Refining a nanobody against a DUF1349 domain-containing protein

We begin with a nanobody of 113 residues, sitting on a patch made mostly of loops on its target, a DUF1349 domain-containing protein. Every structure and outcome here is computed, and none is measured in an assay.

Target: MIPEVAGLPPLEWTSSPGHASYDQTEGTLTLTAAPGVDWTNDSLGGEAQHGATALGFRAPSAFSLSARVLVSSPRTTFDAGVLALWADSEHWAKLCFEYSPQGEAMVVSVVTNQYSDDSNGPVWTAPWVYLRVSRVGPAWAFHSSADGREWSFVRLFRLDTEKPVHVGFMSQAPMGDSCEARFDSIEFSETSPENLRDGS

Starting design: DVQLQASGGGSVQAGGSLRLSCVASQNISSIYTMGWYRQVPGSQRERVALIYRSFPEYAGSVEGRFTISRDNAKNSIYLQMNNLKPEDSAVYYCRALKGASYWGQGTQVTVSS

Folding the sequences together gives this model.
């Protein structure tokens, strides 16, 4: 059963049904990834994989969606809680609170127009991070924040498709049995940030 | 479902080598994570090695002695076990992760001192 999340449009899975629950008292959405699931369109020429599934809604023409993201311990390599954009297997993006091969959490972003363009941010020492996805005219923007108030710019990009894009939440467990990602402090508005680079 | 067939176990003296093989029933090029686990009677299965695409990850107790590899053309992964110790004696199971966890039947490794 797909939970209803306060303040969001009705949610749907981008592909196969996943595992999600919502605690209305705490305002916490929890997604649990199945073993070995990810999204990747390998720029090195390997076979693509889209075993993960996102829970989201059709993106409005202007919006900002943010959440505080925490991934339950223990973590395995590449576990992540994710804010995701999905149109199809060749057009998607993800903003991840990801566990690196060196055992360190990082903000990682991936933008896919046929092939994935991966980018690692710096090591993140807090057990959670605030992530934000926004639609700005024809483009999409990613931000991160330590406190949900001052937002660091991560990326501005396009998805080269005219198909509808869904924005939502995802958990991934590329090398593990599962990944429990928790999303709280969920905020959604149908307005875009006015300035992408001033901390707002 | 992915079906996995593990083989290559046997008996060896300490310091010896063995090579385990695991053949999958289907193409493994999109099965990014596969690996080897082992179990001693009365204990839980423990991770020995994983391979994500071509990138290996090892348990500390075997690092430097064991090497995991994959051959997508043969739908197989392998575990080369060198400098074997009595504490490596166990039933070894291969595993594939594809939205669920799939296990092969085990192959016994016995290392005598």
């Amino acid at each position: 059963m797909i939970p209803e999340v306060a303040g969001l449009p009705p949610l749907e899975w981008t592909s196969s049904p996943g595992h999600a629950s919502y605690d209305q008292t705490e305002g916490t959405l929890t997604l649990t990834a199945a073993p070995g699931v990810d999204w990747t369109n390998d720029s090195l020429g390997g076979e693509a994989q889209h075993g993960a599934t996102a829970l989201g809604f059709r993106a409005p023409s202007a919006f900002s969606l943010s959440a505080r993201v925490l991934v339950s311990s223990p973590r395995t390599t590449f576990d992540a809680g994710v804010l995701a954009l999905w149109a199809d297997s060749e057009h998607w993006a993800k903003l991840c609170f990801e566990y690196s091969p060196q055992g360190e959490a990082m903000v990682v972003s991936v933008v896919t127009n046929q092939y994935s363009d991966d980018s690692n941010g710096p090591v993140w020492t807090a057990p959670w991070v605030y992530l934000r996805v926004s639609r700005v005219g024809p483009a999409w923007a990613f931000h991160s924040s330590a406190d949900g108030r001052e937002w660091s710019f991560v990326r501005l990009f396009r998805l080269d498709t005219e198909k509808p894009v869904h924005v939502g939440f995802m958990s991934q467990a590329p090398m593990g049995d599962s990944c429990e990602a928790r999303f709280d402090s969920i905020e959604f508005s149908e307005t875009s940030p006015e300035n992408l680079r001033d901390g707002s | 479902d992915v079906q996995l067939q593990a083989s290559g176990g046997g008996s060896v003296q300490a310091g010896g080598s063995l090579r385990l093989s695991c053949v999958a029933s289907q193409n493994i090029s999109s099965i990014y994570t596969m690996g080897w686990y082992r179990q001693v009677p009365g204990s839980q299965r423990e991770r020995v090695a994983l391979i994500y695409r071509s990138f290996p990850e090892y348990a500390g107790s075997v690092e430097g002695r064991f090497t995991i590899s994959r051959d997508n053309a043969k739908n197989s992964i392998y575990l080369q076990m060198n400098n074997l110790k009595p504490e490596d004696s166990a039933v070894y199971y291969c595993r594939a992760l594809k939205g669920a966890s799939y296990w092969g039947q085990g192959t016994q490794v016995t290392v005598s001192s």

Numbering is sequential along each chain and follows no antibody scheme. In the binder's CDR1, Ser30 and Tyr32 lie against target Glu47, and Thr33 hydrogen-bonds to the backbone of target Pro174. In CDR2, Tyr52, Arg53 and Glu57 hydrogen-bond to target Asp38, Thr40 and Thr77, respectively. In CDR3, Arg95 forms a salt bridge with target Asp177, and Gly99 bonds backbone to backbone with target Pro35. All three loops touch target Met175.

Is Leu97Phe, in CDR3, harmful or helpful to the complex? Neither; it is predicted to be roughly neutral. Leucine rests against target Pro35, Gly36, Met175 and Gly176, and phenylalanine keeps all but Met175. Either hydrophobic side chain seems able to cover these loops, and the starting design remains the running best.

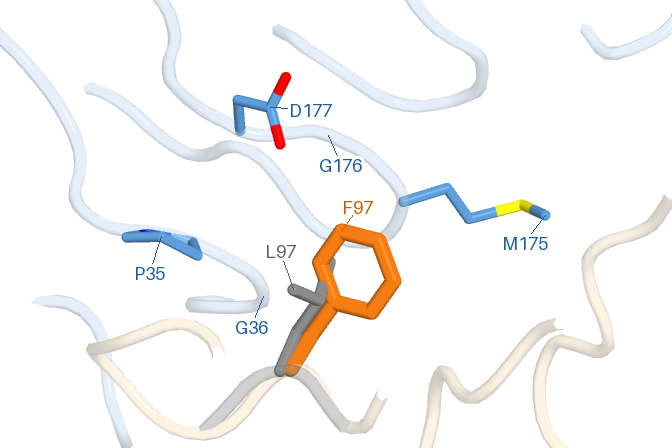
Leu97Phe beside target Pro35, Gly36, Met175 and Gly176, with the old side chain gray, the new one orange and target residues blue. Here and below, any dashes link polar atoms that lie close in one sampled model; the text goes by what most predictions agree on, which may be fewer bonds.

Does Ala100Gly, also in CDR3, gain affinity? No, predicted affinity is about the same. Both residues only graze target Pro35, so the methyl group probably contributes little. Alanine stays.

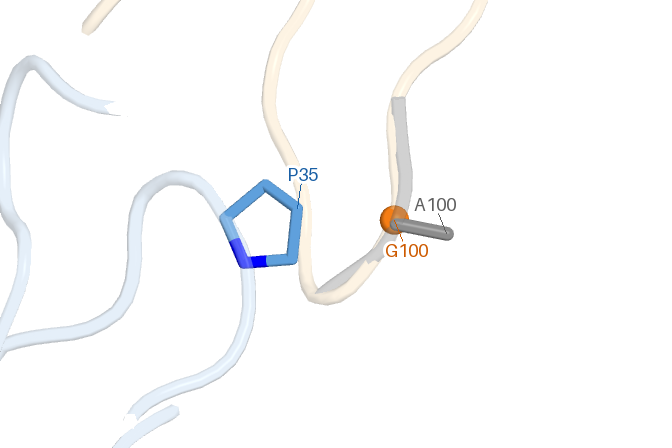
Ala100Gly beside target Pro35.

Can you tell me whether Asn27Phe, Tyr32Arg and Tyr52Arg together improve on the running best? No, predicted binding declines sharply, and we discard them. Binder Asn27 only brushes target Glu47, but Tyr32 contacts target Thr40, Glu47 and Gln49, while Tyr52 bonds to target Asp38 and lies against Phe78, Pro174 and Met175. The mutant cannot be placed reliably, so its contacts are unknown. Arginine may suit the largely nonpolar surroundings of position 52 poorly, though no single mutation can be blamed.

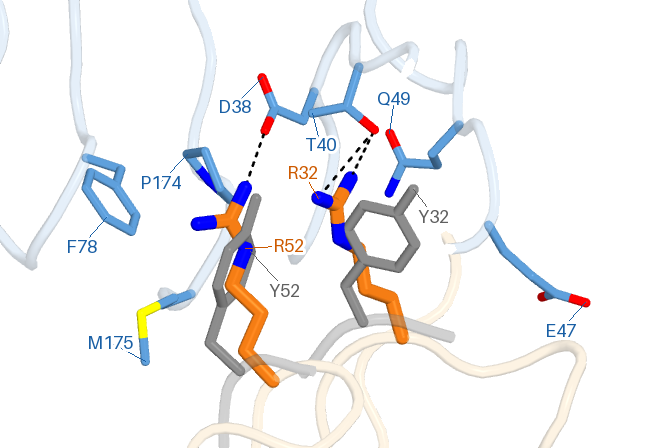
Tyr52Arg and Tyr32Arg with target Asp38, Glu47, Phe78 and Met175.

Does Ser30Gly, in CDR1, harm or help? It helps the modelled complex and gives us a new running best. Serine presses against target Glu47, whereas glycine only skims Glu47 and Gln49. These contacts do not explain the gain; perhaps glycine's flexible backbone lets the loop settle more comfortably.

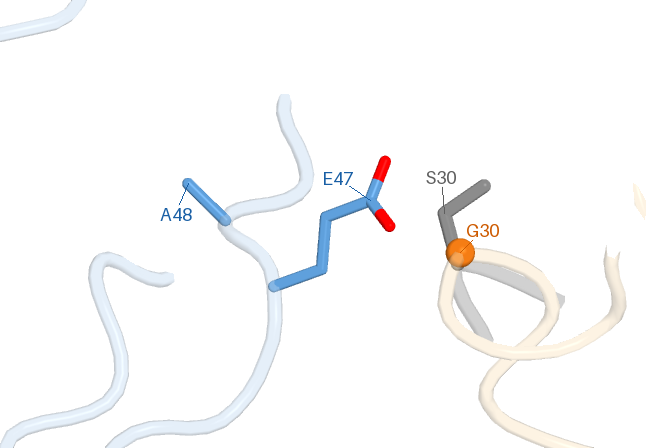
Ser30Gly beside target Glu47 and Ala48.

Do Ile31Leu, Leu97Phe and Ala100Gly together raise affinity? No, the prediction is level, and we set them aside. Binder Ile31 has no steady contact, while leucine meets target Glu47 and uses its backbone to hydrogen-bond to Gln49. In CDR3, Phe97 keeps its predecessor's partners and Gly100 loses a faint touch on target Pro35. Elsewhere, binder Lys98 gains packing against target Gln49 as Tyr32 loses it, and binder Glu57 stops packing against target Met175. Gains and losses may cancel.

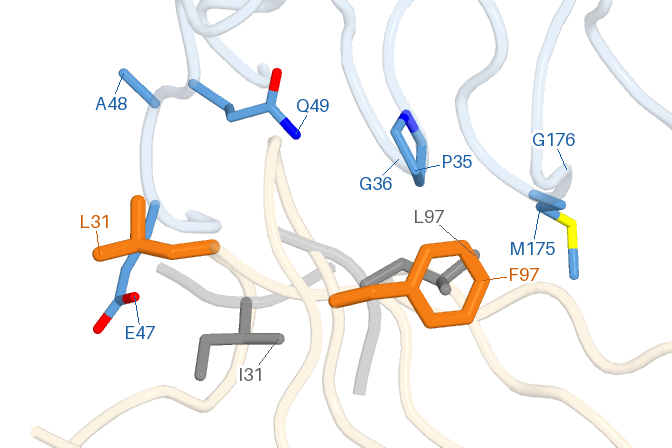
Leu97Phe and Ile31Leu with target Pro35, Glu47, Gln49 and Met175.

Compared with the running best, does the Tyr32Pro version bind better? No, predicted binding is on a par, so tyrosine stays. Proline keeps this CDR1 position against target Gln49 but gives up Thr40 and Glu47, including a hydrogen bond to the Glu47 backbone. Those contacts may be dispensable, or proline's rigidity may compensate.

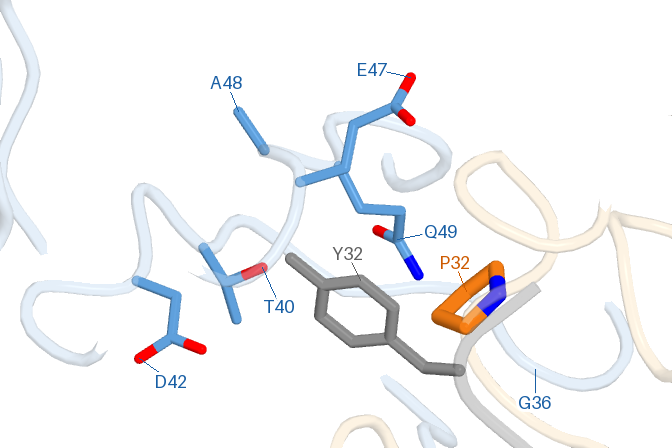
Tyr32Pro beside target Thr40, Glu47 and Gln49.

Are Tyr32Arg, Thr33Ile and Tyr52Asp harmful or helpful together? They are predicted to be very harmful, and none is kept. No dependable arrangement of the complex emerges. The original residues hydrogen-bond to target Glu47, Pro174 and Asp38, respectively, and aspartate at binder position 52 would replace an aromatic ring with a negative charge near target Asp38. That is a plausible cost, but both rounds that replace Tyr52 also carry Tyr32Arg, so we cannot separate the causes.

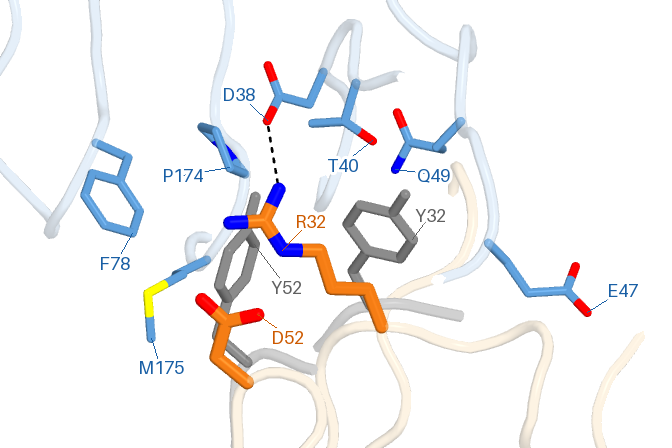
Tyr32Arg and Tyr52Asp with target Asp38, Glu47, Phe78 and Pro174.

Is Ala100Val a mutation that gains affinity? No, computed affinity hardly moves, and alanine stays. The larger valine still only brushes target Pro35, suggesting that extra bulk here in CDR3 finds nothing to fill.

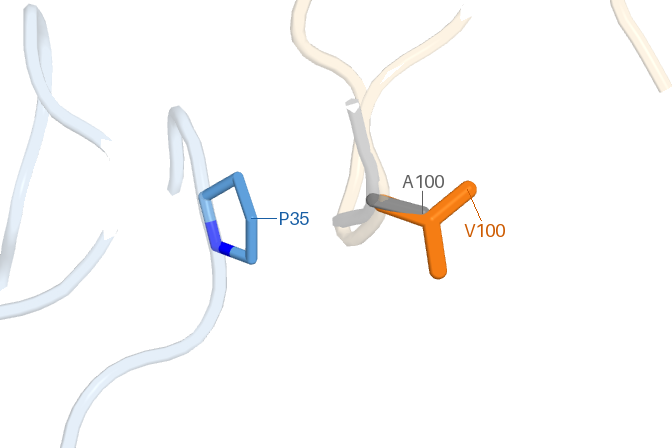
Ala100Val beside target Pro35.

Would you say Arg53Asn, in CDR2, improves on the running best? No, modelled binding is comparable, and we keep arginine. It hydrogen-bonds to target Thr40 and forms a salt bridge with Asp42, while asparagine simply hydrogen-bonds to Asp42. A neutral polar partner appears sufficient for this acidic spot.

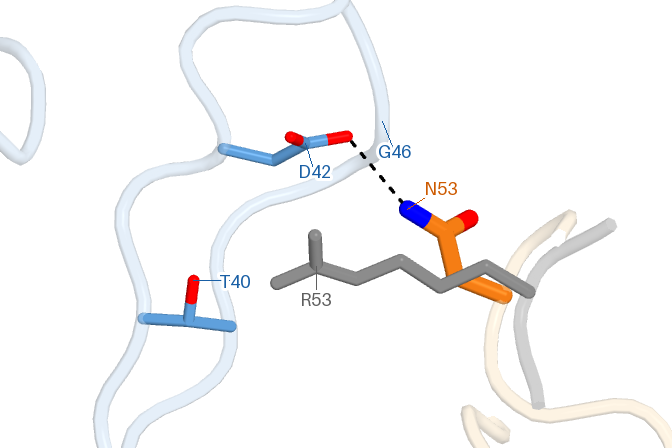
Arg53Asn beside target Thr40 and Asp42.

Does Glu57Tyr, also in CDR2, harm or help? It harms predicted binding badly, so glutamate stays. Tyrosine preserves the contact with target Met175 but loses the hydrogen bond to Thr77. That bond need not be the cause: the bulky ring may fit poorly, or the negative charge may matter.

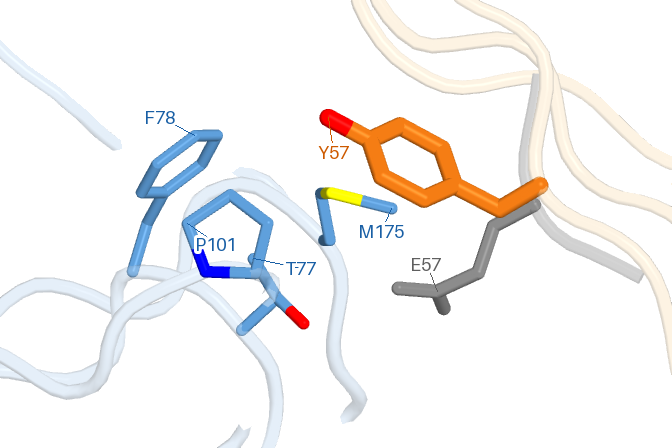
Glu57Tyr beside target Thr77, Phe78 and Met175.

Do Ile31Leu, Phe55Tyr and Ala100Gly together raise affinity? Yes, predicted affinity improves, and all three join Gly30 in the running best. Binder Leu31 again gains target Glu47 and the hydrogen bond to Gln49. In CDR2, Tyr55 settles against target Phe78, where phenylalanine has no steady contact. Binder Gly100 still grazes target Pro35, and Leu97 stops packing against target Gly36. Since Ile31Leu and Ala100Gly bring no gain alongside Leu97Phe, the new pairing of aromatic rings is an attractive explanation, but no round tests it alone.

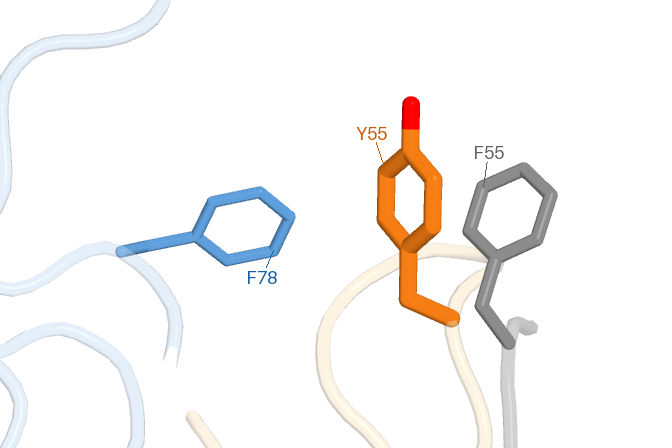
Phe55Tyr beside target Phe78.

Against this running best, does the Leu50Met version bind better? No, the two are on a par in the prediction, and leucine stays. Methionine loosens this CDR2 position's contact with target Met175, while binder Arg47 gains a hydrogen bond to that residue's backbone, possibly an even trade.

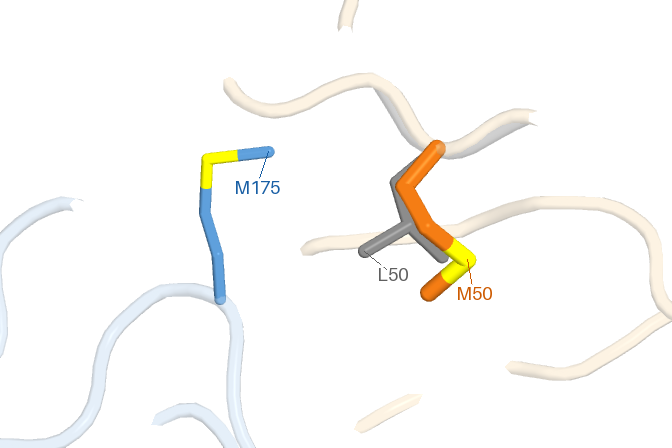
Leu50Met beside target Met175.

Is Ser101Thr, in CDR3, harmful or helpful? Neither; its computed effect is roughly neutral, and serine stays. Threonine adds a glancing contact with target Asp177 to one with Pro35, probably too slight to matter.

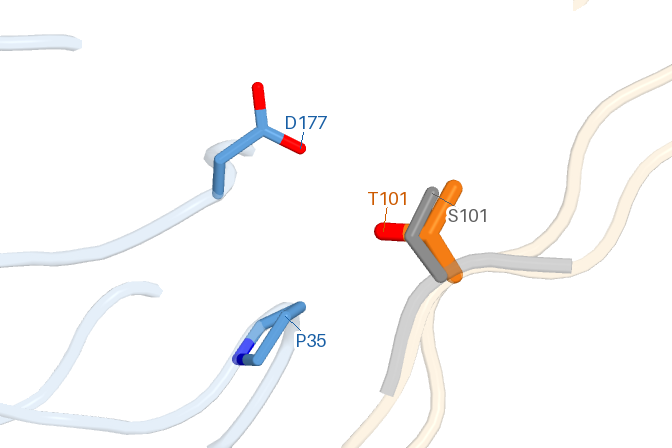
Ser101Thr beside target Pro35 and Asp177.

Do Ser54Met, Glu57Asp and Gly100Ser together gain affinity? No, predicted affinity holds about steady, and none is carried forward. In CDR2, Met54 rests against target Leu44, which serine hardly reaches, while the shorter Asp57 loses the bond to target Thr77 and most contact with Met175. Binder Ser100, like glycine, skims target Pro35. The new packing may offset the losses, or a compact acid at position 57 may be enough.

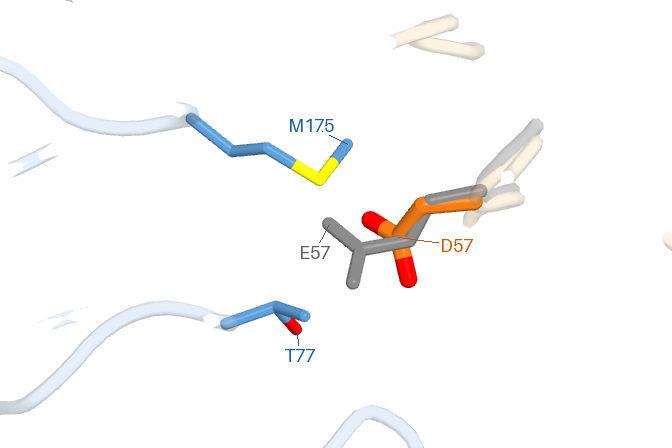
Glu57Asp beside target Thr77 and Met175.

Can you tell me whether Lys98Arg, in CDR3, improves on the running best? No, predicted binding declines, so lysine stays. Both residues scarcely reach target Pro35, but with arginine, neighbouring binder Leu97 loses its packing against target Met175. The larger charged group may act indirectly by shifting the loop.

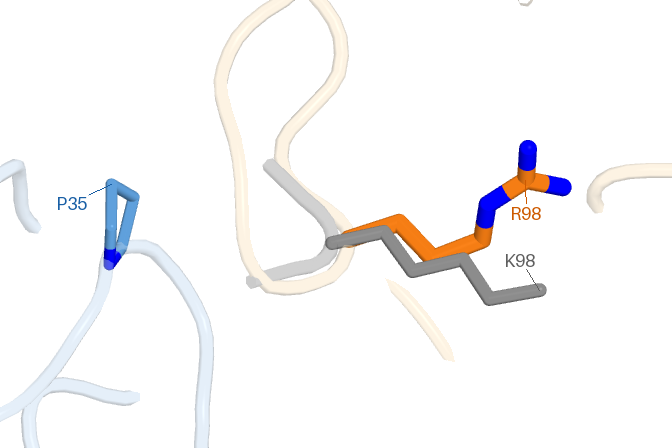
Lys98Arg beside target Pro35.

The best design overall carries Ser30Gly, Ile31Leu, Phe55Tyr and Ala100Gly. It is predicted to bind far better than the start, with a confidently modelled interface.

Final design: DVQLQASGGGSVQAGGSLRLSCVASQNISGLYTMGWYRQVPGSQRERVALIYRSYPEYAGSVEGRFTISRDNAKNSIYLQMNNLKPEDSAVYYCRALKGGSYWGQGTQVTVSS

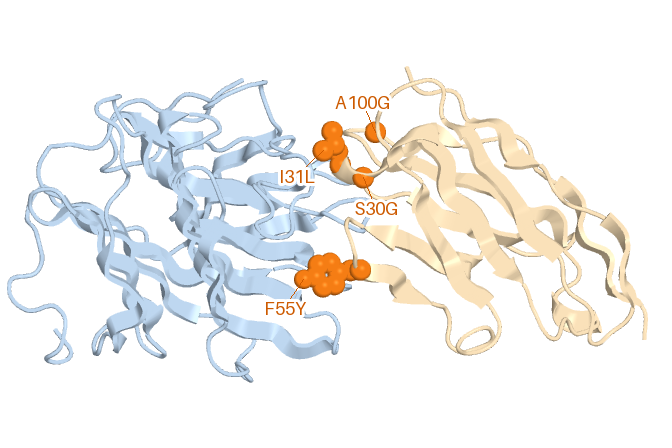
The final complex, with the target pale blue, the binder pale orange and side chains that differ from the start as orange spheres.

So what does this target want? The predictions favor a binder that surrounds target Met175 with Thr33, Leu50, Tyr52, Glu57 and a hydrophobic residue at 97. Binder Tyr52, Arg53 and Arg95 offer polar partners to target Asp38, Asp42 and Asp177, although asparagine also serves at 53, and neither Arg95 nor the backbone-bonding Gly99 is tested. They also favor glycine at binder position 30 and, as a set, leucine at 31, tyrosine at 55 facing target Phe78, and glycine at 100, a position that tolerates several small residues. They disfavor tyrosine in place of the acid at 57, arginine at 98, and combinations that swap both Tyr32 and Tyr52 for charged side chains.